# Reading side-chain swaps at a nanobody interface

The target is a polymerase beta nucleotidyltransferase domain-containing protein from unclassified Candidatus Margulisiibacteriota, possibly shown as a single domain: MTRQQYLEIIKNKIKKYNVLSVYIFGSYAKGTDQENSDIDLLMILDDDQQTEQVVNALSIELFPREYPIDILAYTRNQIKSKLKWNTFFQSIKKEGILIYGQDVIRVD

The starting binder is a nanobody of 115 residues: QVQLQESGGGLVQAGGSLRLSCAVSGIISSIRAMYWYRQAPGKQRELVAIIIRGIGTFYADSAKGRFTISRDNTKNTVYLQMDNLKPEDTAVYYCNARGRYESYWGQGTQVTVSS

The site centres on a hydrophobic strand of the target, I97, L98 and I99. Around it lie a helix bearing Q4, L7, E8, K11 and K15, a helix-to-loop stretch from Y28 to D33, and the charged pair K94 and E95. Numbering is sequential along each chain and follows no antibody scheme.

All structures and binding effects described here are computed rather than measured. Each mutant is built from and compared with the reference, the best design up to that point.

## 1. G99H

Swapping G99 in the binder's CDR3 for histidine is predicted to be tolerated, with no clear change. The glycine only grazes target K94, and the larger histidine finds no lasting partner. Binder Y35 and R100 lose their packing against target L98 and E95, respectively, at no evident cost. The starting design remains the reference.

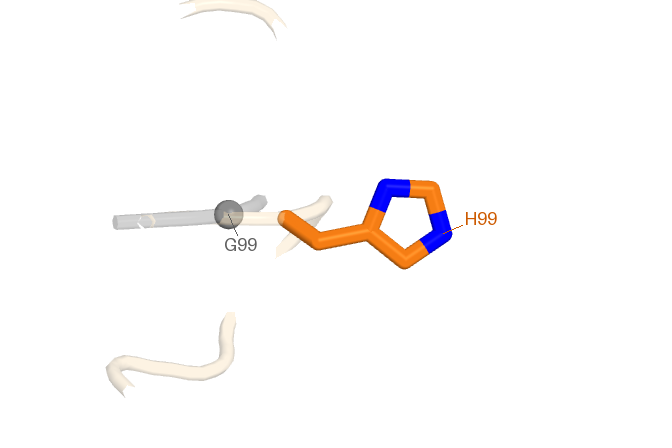
G99H has no target residue near enough to draw; close-ups show the old side chain in gray, the new in orange and target residues in blue. Only one of the repeated predictions is pictured each time, with dashes for its possible hydrogen bonds; some don't hold up in repeat predictions, and the text doesn't count them.

## 2. G99R

Arginine at the same position, G99R, is also predicted to be neutral. It makes no stable target contact either. Elsewhere, binder R32 gains a salt bridge to target D33, while binder Y35 and L47 stop packing against target L98. Neither long side chain at position 99 finds anything to hold, and the reference stands.

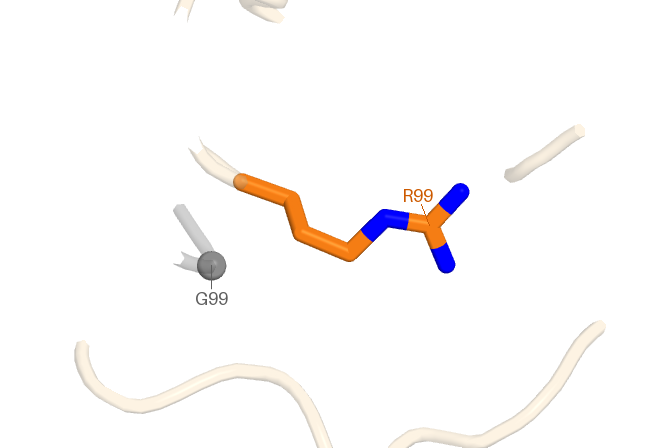
G99R, with no target residue close enough to show.

## 3. R32Y

The CDR1 swap R32Y is predicted to be damaging. The arginine hydrogen-bonds to the backbone of target K30 and rests against G31. The tyrosine mutant cannot be placed reliably, so its contacts are unknown. A rigid ring may be a poor substitute for a flexible side chain that can reach backbone oxygens. R32 stays.

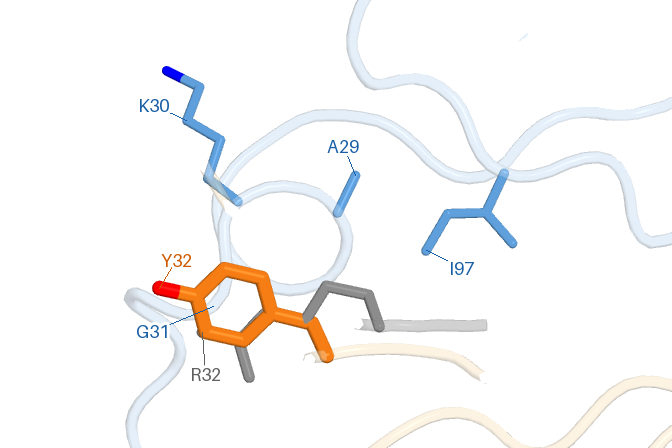
R32Y beside target A29, K30, G31 and I97.

## 4. F58K

In CDR2, F58K is predicted to be damaging. The phenylalanine lies against target Q4, L7, E8, K11 and I99, spanning helix and strand. The lysine mutant has no dependable binding geometry. Plausibly, it gives up hydrophobic packing while bringing a positive charge near target K11. The swap is dropped.

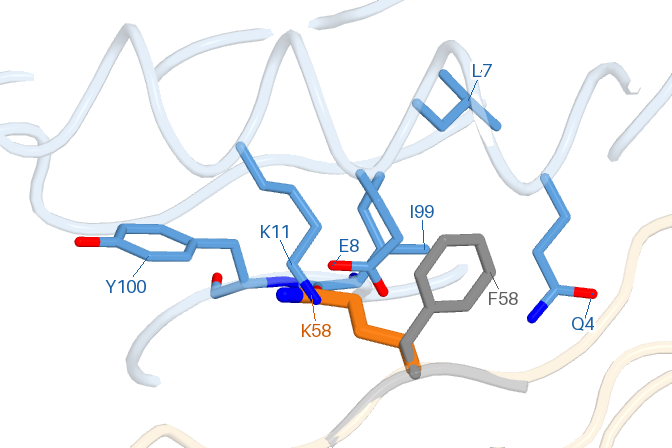
F58K, overlaid on the reference pose, with target Q4, L7, E8, K11, I99 and Y100.

## 5. T57P and R98K

Together, T57P in CDR2 and R98K in CDR3 are predicted to be strongly advantageous. Proline keeps the backbone hydrogen bond to target Q4 but loses the one made by threonine's side chain. Lysine gives up arginine's packing against target R106, though it stays near that like charge, and gains a hydrogen bond to the backbone of target K94.

Elsewhere, binder R32 forms a salt bridge with target D33, binder A33 meets target I97, and binder Q44 hydrogen-bonds to target Q102. Proline may stiffen its loop while lysine supplies a better-placed donor, but their contributions cannot be separated. Both enter the new reference.

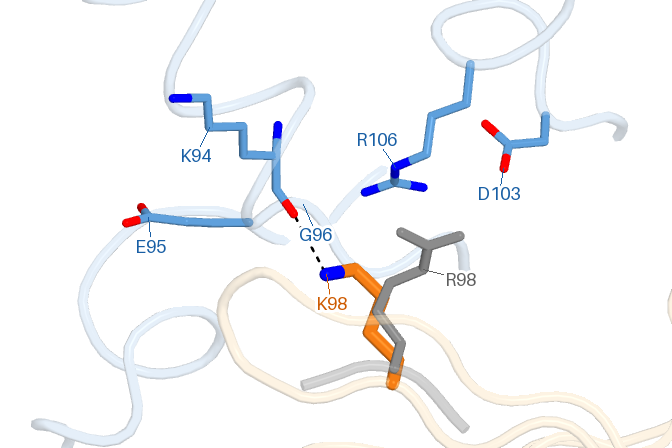
R98K among target K94, E95, G96, D103 and R106.

## 6. R32F

The prediction for R32F in CDR1 is severely damaging. Phenylalanine lies along target A29, K30 and G31 but cannot keep arginine's salt bridge to D33. Binder A33 and Y35 also lose their hold on target I97 and L98, and new contacts elsewhere do not compensate. As with tyrosine, an aromatic ring seems ill suited to this polar edge, so the reference keeps R32.

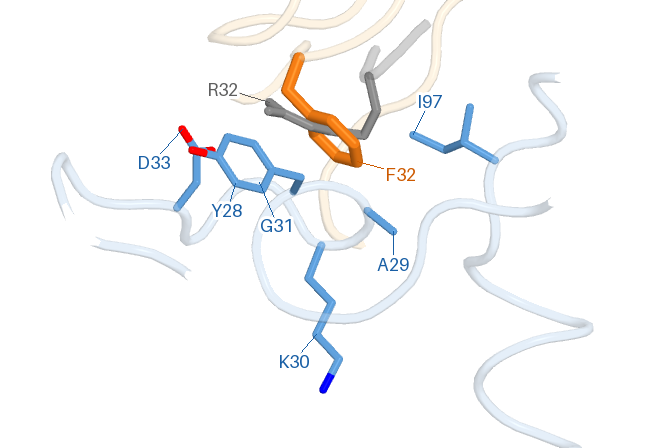
R32F with target Y28, A29, K30, G31, D33 and I97.

## 7. I28T

I28T, also in CDR1, is predicted to be advantageous. Neither isoleucine nor the smaller, more polar threonine touches the target consistently, so the contacts do not explain the gain. T28 is carried into the reference.

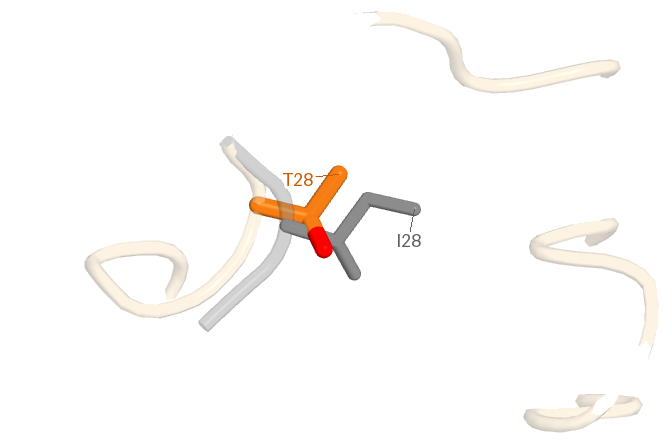
I28T, with no target residue within drawing distance.

## 8. F58L

Leucine in CDR2, F58L, is predicted to be highly advantageous. In the current reference, phenylalanine contacts target Q4, L7 and E8; leucine keeps these and also reaches I99. Binder L47 now packs against target L98, binder P57 against target Q4, and the backbone of binder Y59 hydrogen-bonds to target E8.

Taken with F58K, this suggests that the position needs a hydrophobic side chain, and that a compact one lets its neighbours settle closer. The mutant becomes the reference.

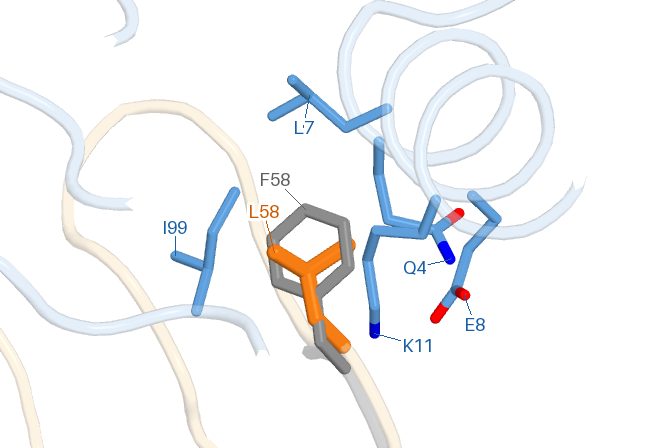
F58L against target Q4, L7, E8, K11 and I99.

## 9. I52R

I52R in CDR2 is predicted to be very damaging. Isoleucine sits against target I97, whereas the arginine mutant yields no trustworthy pose. A likely reason is the cost of burying a long, charged side chain against a hydrophobic strand. I52 is retained.

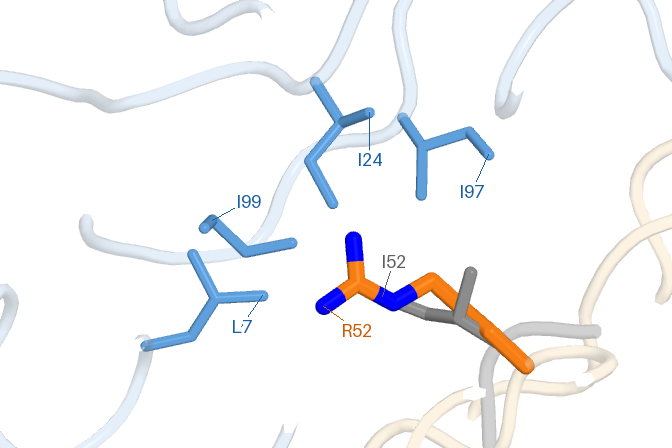
I52R, superimposed on the reference pose, with target L7, I24, I97 and I99.

## 10. Y101D

The CDR3 swap Y101D is predicted to be tolerated. Tyrosine leans on target K94 and E95; aspartate loses that packing and sits near the like charge of E95. Binder R32 also trades its bonds to target D33 and the Y28 backbone for packing on A29. These changes look unfavorable yet make little difference, a reminder that visible contacts are not all essential. The reference is unchanged.

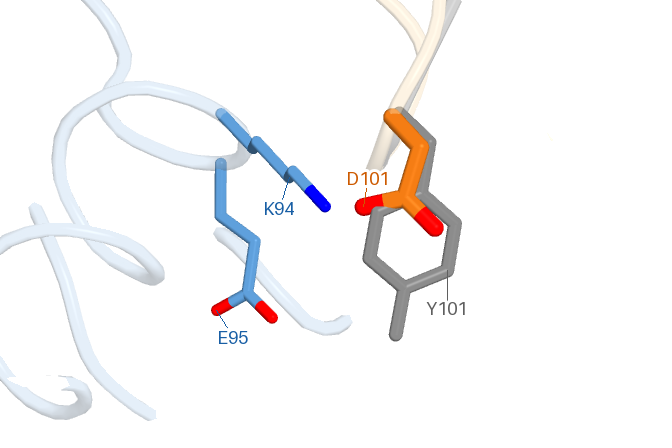
Y101D next to target K94 and E95.

## 11. R32L and I55F

Combining R32L in CDR1 with I55F in CDR2 is predicted to be damaging. Leucine still touches target G31 but loses the D33 salt bridge and the hydrogen bond to the Y28 backbone. Binder R53 picks up bonds to target G31 and D33. At binder position 55, phenylalanine keeps target L7 and Y28, leaves Q4, and reaches R3, I24 and I39.

The earlier swaps at R32 make that position a suspect, but neither change is tested alone. Both are discarded.

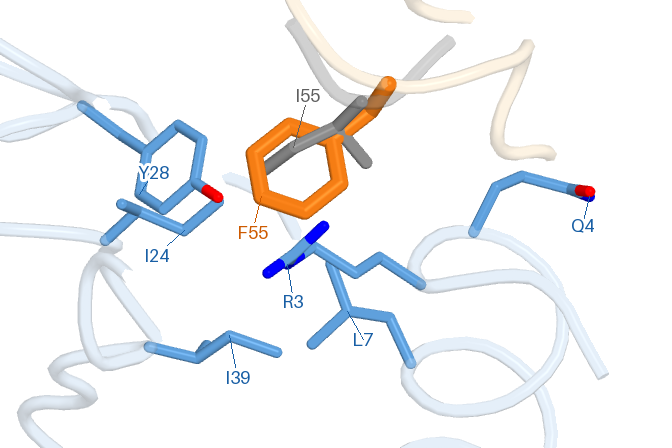
I55F among target R3, Q4, L7, I24, Y28 and I39.

## 12. I50M

I50M in CDR2 is predicted to be neutral. Isoleucine only brushes target I97 and L98, while the longer methionine packs against I99. Binder A33 and P57 meanwhile lose their packing on target I97 and Q4, so gains and losses may cancel. The reference keeps I50.

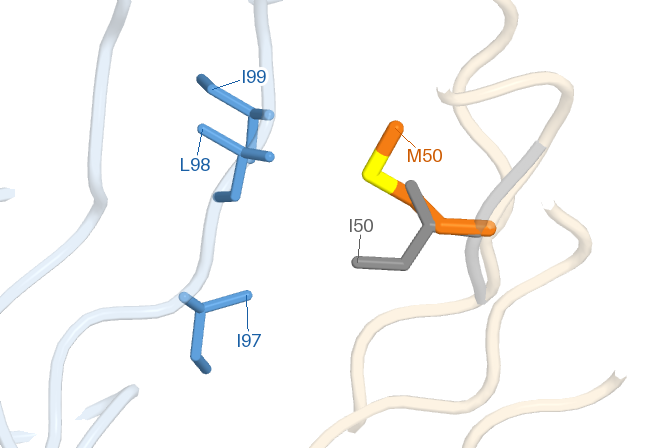
I50M beside target I97, L98 and I99.

## 13. Y101N

Asparagine in CDR3, Y101N, is predicted to be tolerated without benefit. It hardly reaches target K94 and E95, where tyrosine packs. As with aspartate, the ring appears dispensable, and the reference stays the same.

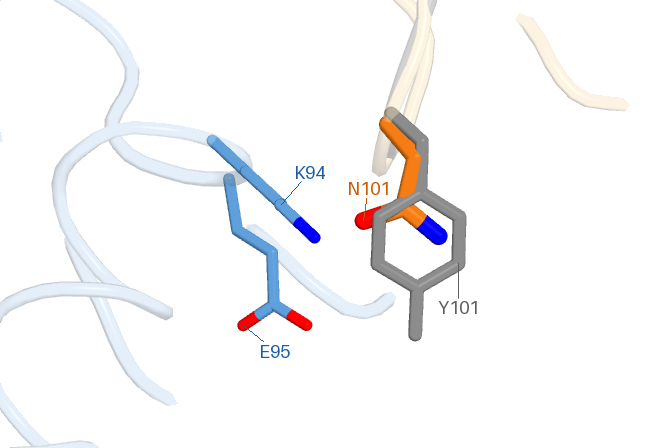
Y101N near target K94 and E95.

## 14. Y35S

Little change is predicted for Y35S in CDR1, a tolerated swap. Tyrosine packs against target L98 and hydrogen-bonds to its backbone, while the short serine makes no persistent contact. The contacts do not reveal why this loss costs so little. Y35 remains in the reference.

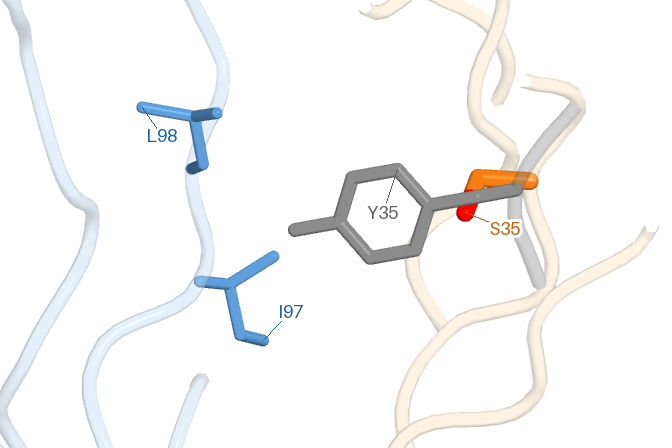
Y35S with target I97 and L98.

## 15. Y35N and R100D

Pairing Y35N in CDR1 with R100D in CDR3 is predicted to be severely damaging. In the reference, Y35 holds target L98, and R100 packs against target K30 and E95, forming a salt bridge with the latter. No reliable pose emerges for the mutant.

Because serine is tolerated at position 35, suspicion falls on the charge reversal, which would set aspartate against target E95. Asparagine could still contribute, and neither swap is kept.

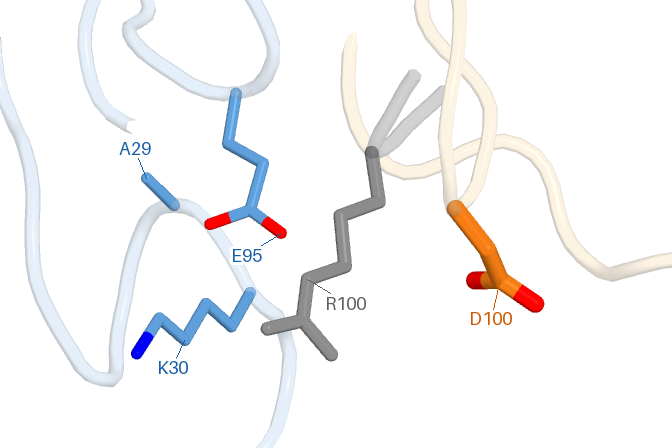
R100D with target A29, K30 and E95.

## 16. R32L and K98P

R32L in CDR1 together with K98P in CDR3 is predicted to be highly damaging. Leucine rests on target K30 and G31 but lacks arginine's polar bonds to Y28 and D33. Proline loses lysine's hydrogen bond to the target K94 backbone and finds no replacement. It may also distort CDR3, though the blame cannot be divided between the swaps. The reference stands.

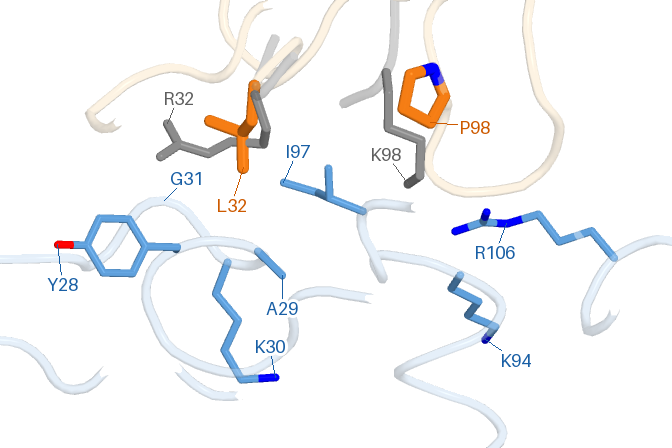
R32L and K98P with target Y28, A29, K30, G31, K94, I97 and R106.

## 17. Y59F

Removing a hydroxyl in CDR2 with Y59F is predicted to be neutral. Both residues hydrogen-bond to target E8 and K11 through their own backbone, which probably explains why the side-chain change matters little. Y59 stays.

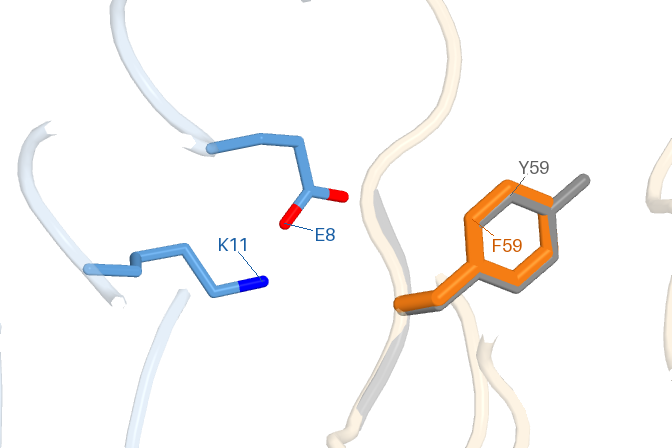
Y59F beside target E8 and K11.

## 18. R100N

R100N in CDR3 is predicted to be damaging. Arginine's packing on target K30 and E95 and its salt bridge to E95 give way to glancing contacts. Binder R32 also loses its bonds to target Y28 and D33, but that same loss is tolerated in Y101D. The likelier cause is therefore the loss of R100's own contacts, which seem to outweigh its closeness to the positive K30. The reference keeps arginine.

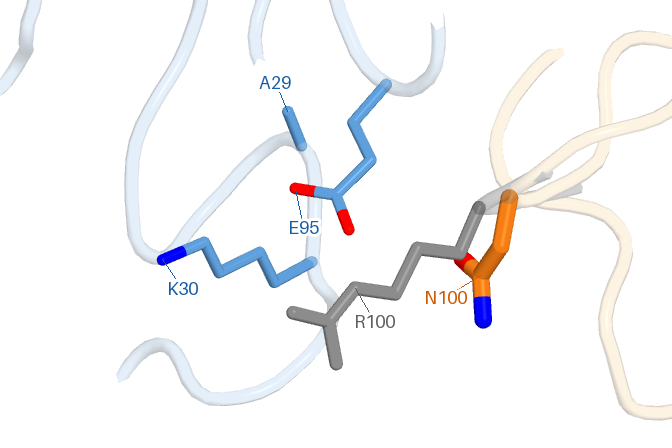
R100N near target A29, K30 and E95.

## 19. Y101I

The hydrophobic CDR3 swap Y101I is predicted to be tolerated, with no clear gain. Isoleucine keeps tyrosine's packing against target K94 but not E95. Acidic, polar and aliphatic replacements thus all fare about as well as tyrosine, and the reference is unchanged.

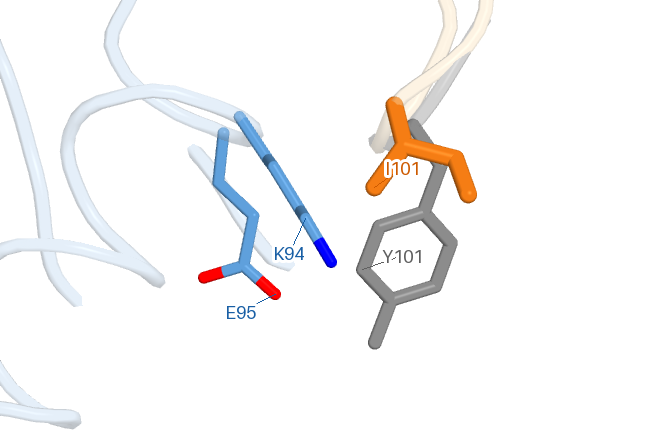
Y101I alongside target K94 and E95.

## What this target wants from a binder

The best design carries I28T, T57P, F58L and R98K. It is predicted to be far better than the start, with a confidently modelled interface.

Its sequence is: QVQLQESGGGLVQAGGSLRLSCAVSGITSSIRAMYWYRQAPGKQRELVAIIIRGIGPLYADSAKGRFTISRDNTKNTVYLQMDNLKPEDTAVYYCNAKGRYESYWGQGTQVTVSS

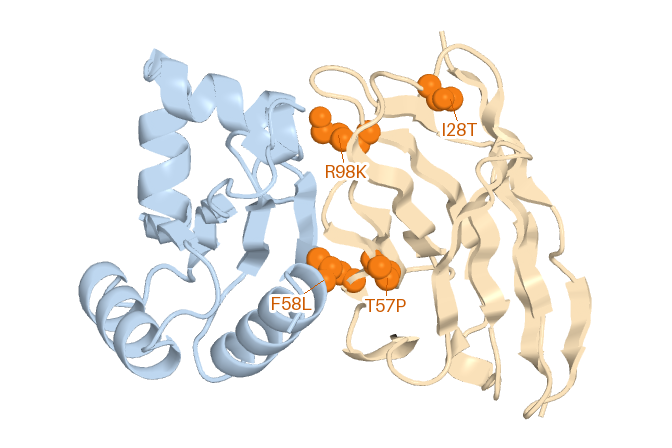
The whole final complex, with the target in pale blue, the binder in pale orange and side chains that differ from the start as orange spheres.

The predictions favor compact hydrophobic side chains at the centre of the interface. Binder L58 fits between the target's Q4–E8 helix face and I99, and binder I52 covers target I97. Positive charge is disfavored at both positions.

Around this core, they favor long basic side chains: binder R32 at the target's Y28–D33 stretch and binder R100 at target E95. Binder P57 and K98, which bond to target Q4 and the K94 backbone, are favored as a pair. Binder T28 helps without a steady contact. Positions 35, 50, 59, 99 and 101 of the binder accept the single swaps tried, but gain nothing from them.

The predictions argue against aromatic rings at binder position 32 and against giving up the arginine at 100. They also disfavor the tested pairs containing R32L, K98P or R100D. Extra contacts alone do not ensure better predicted binding; the favored pattern is a snug hydrophobic centre with well-placed polar partners at its rim.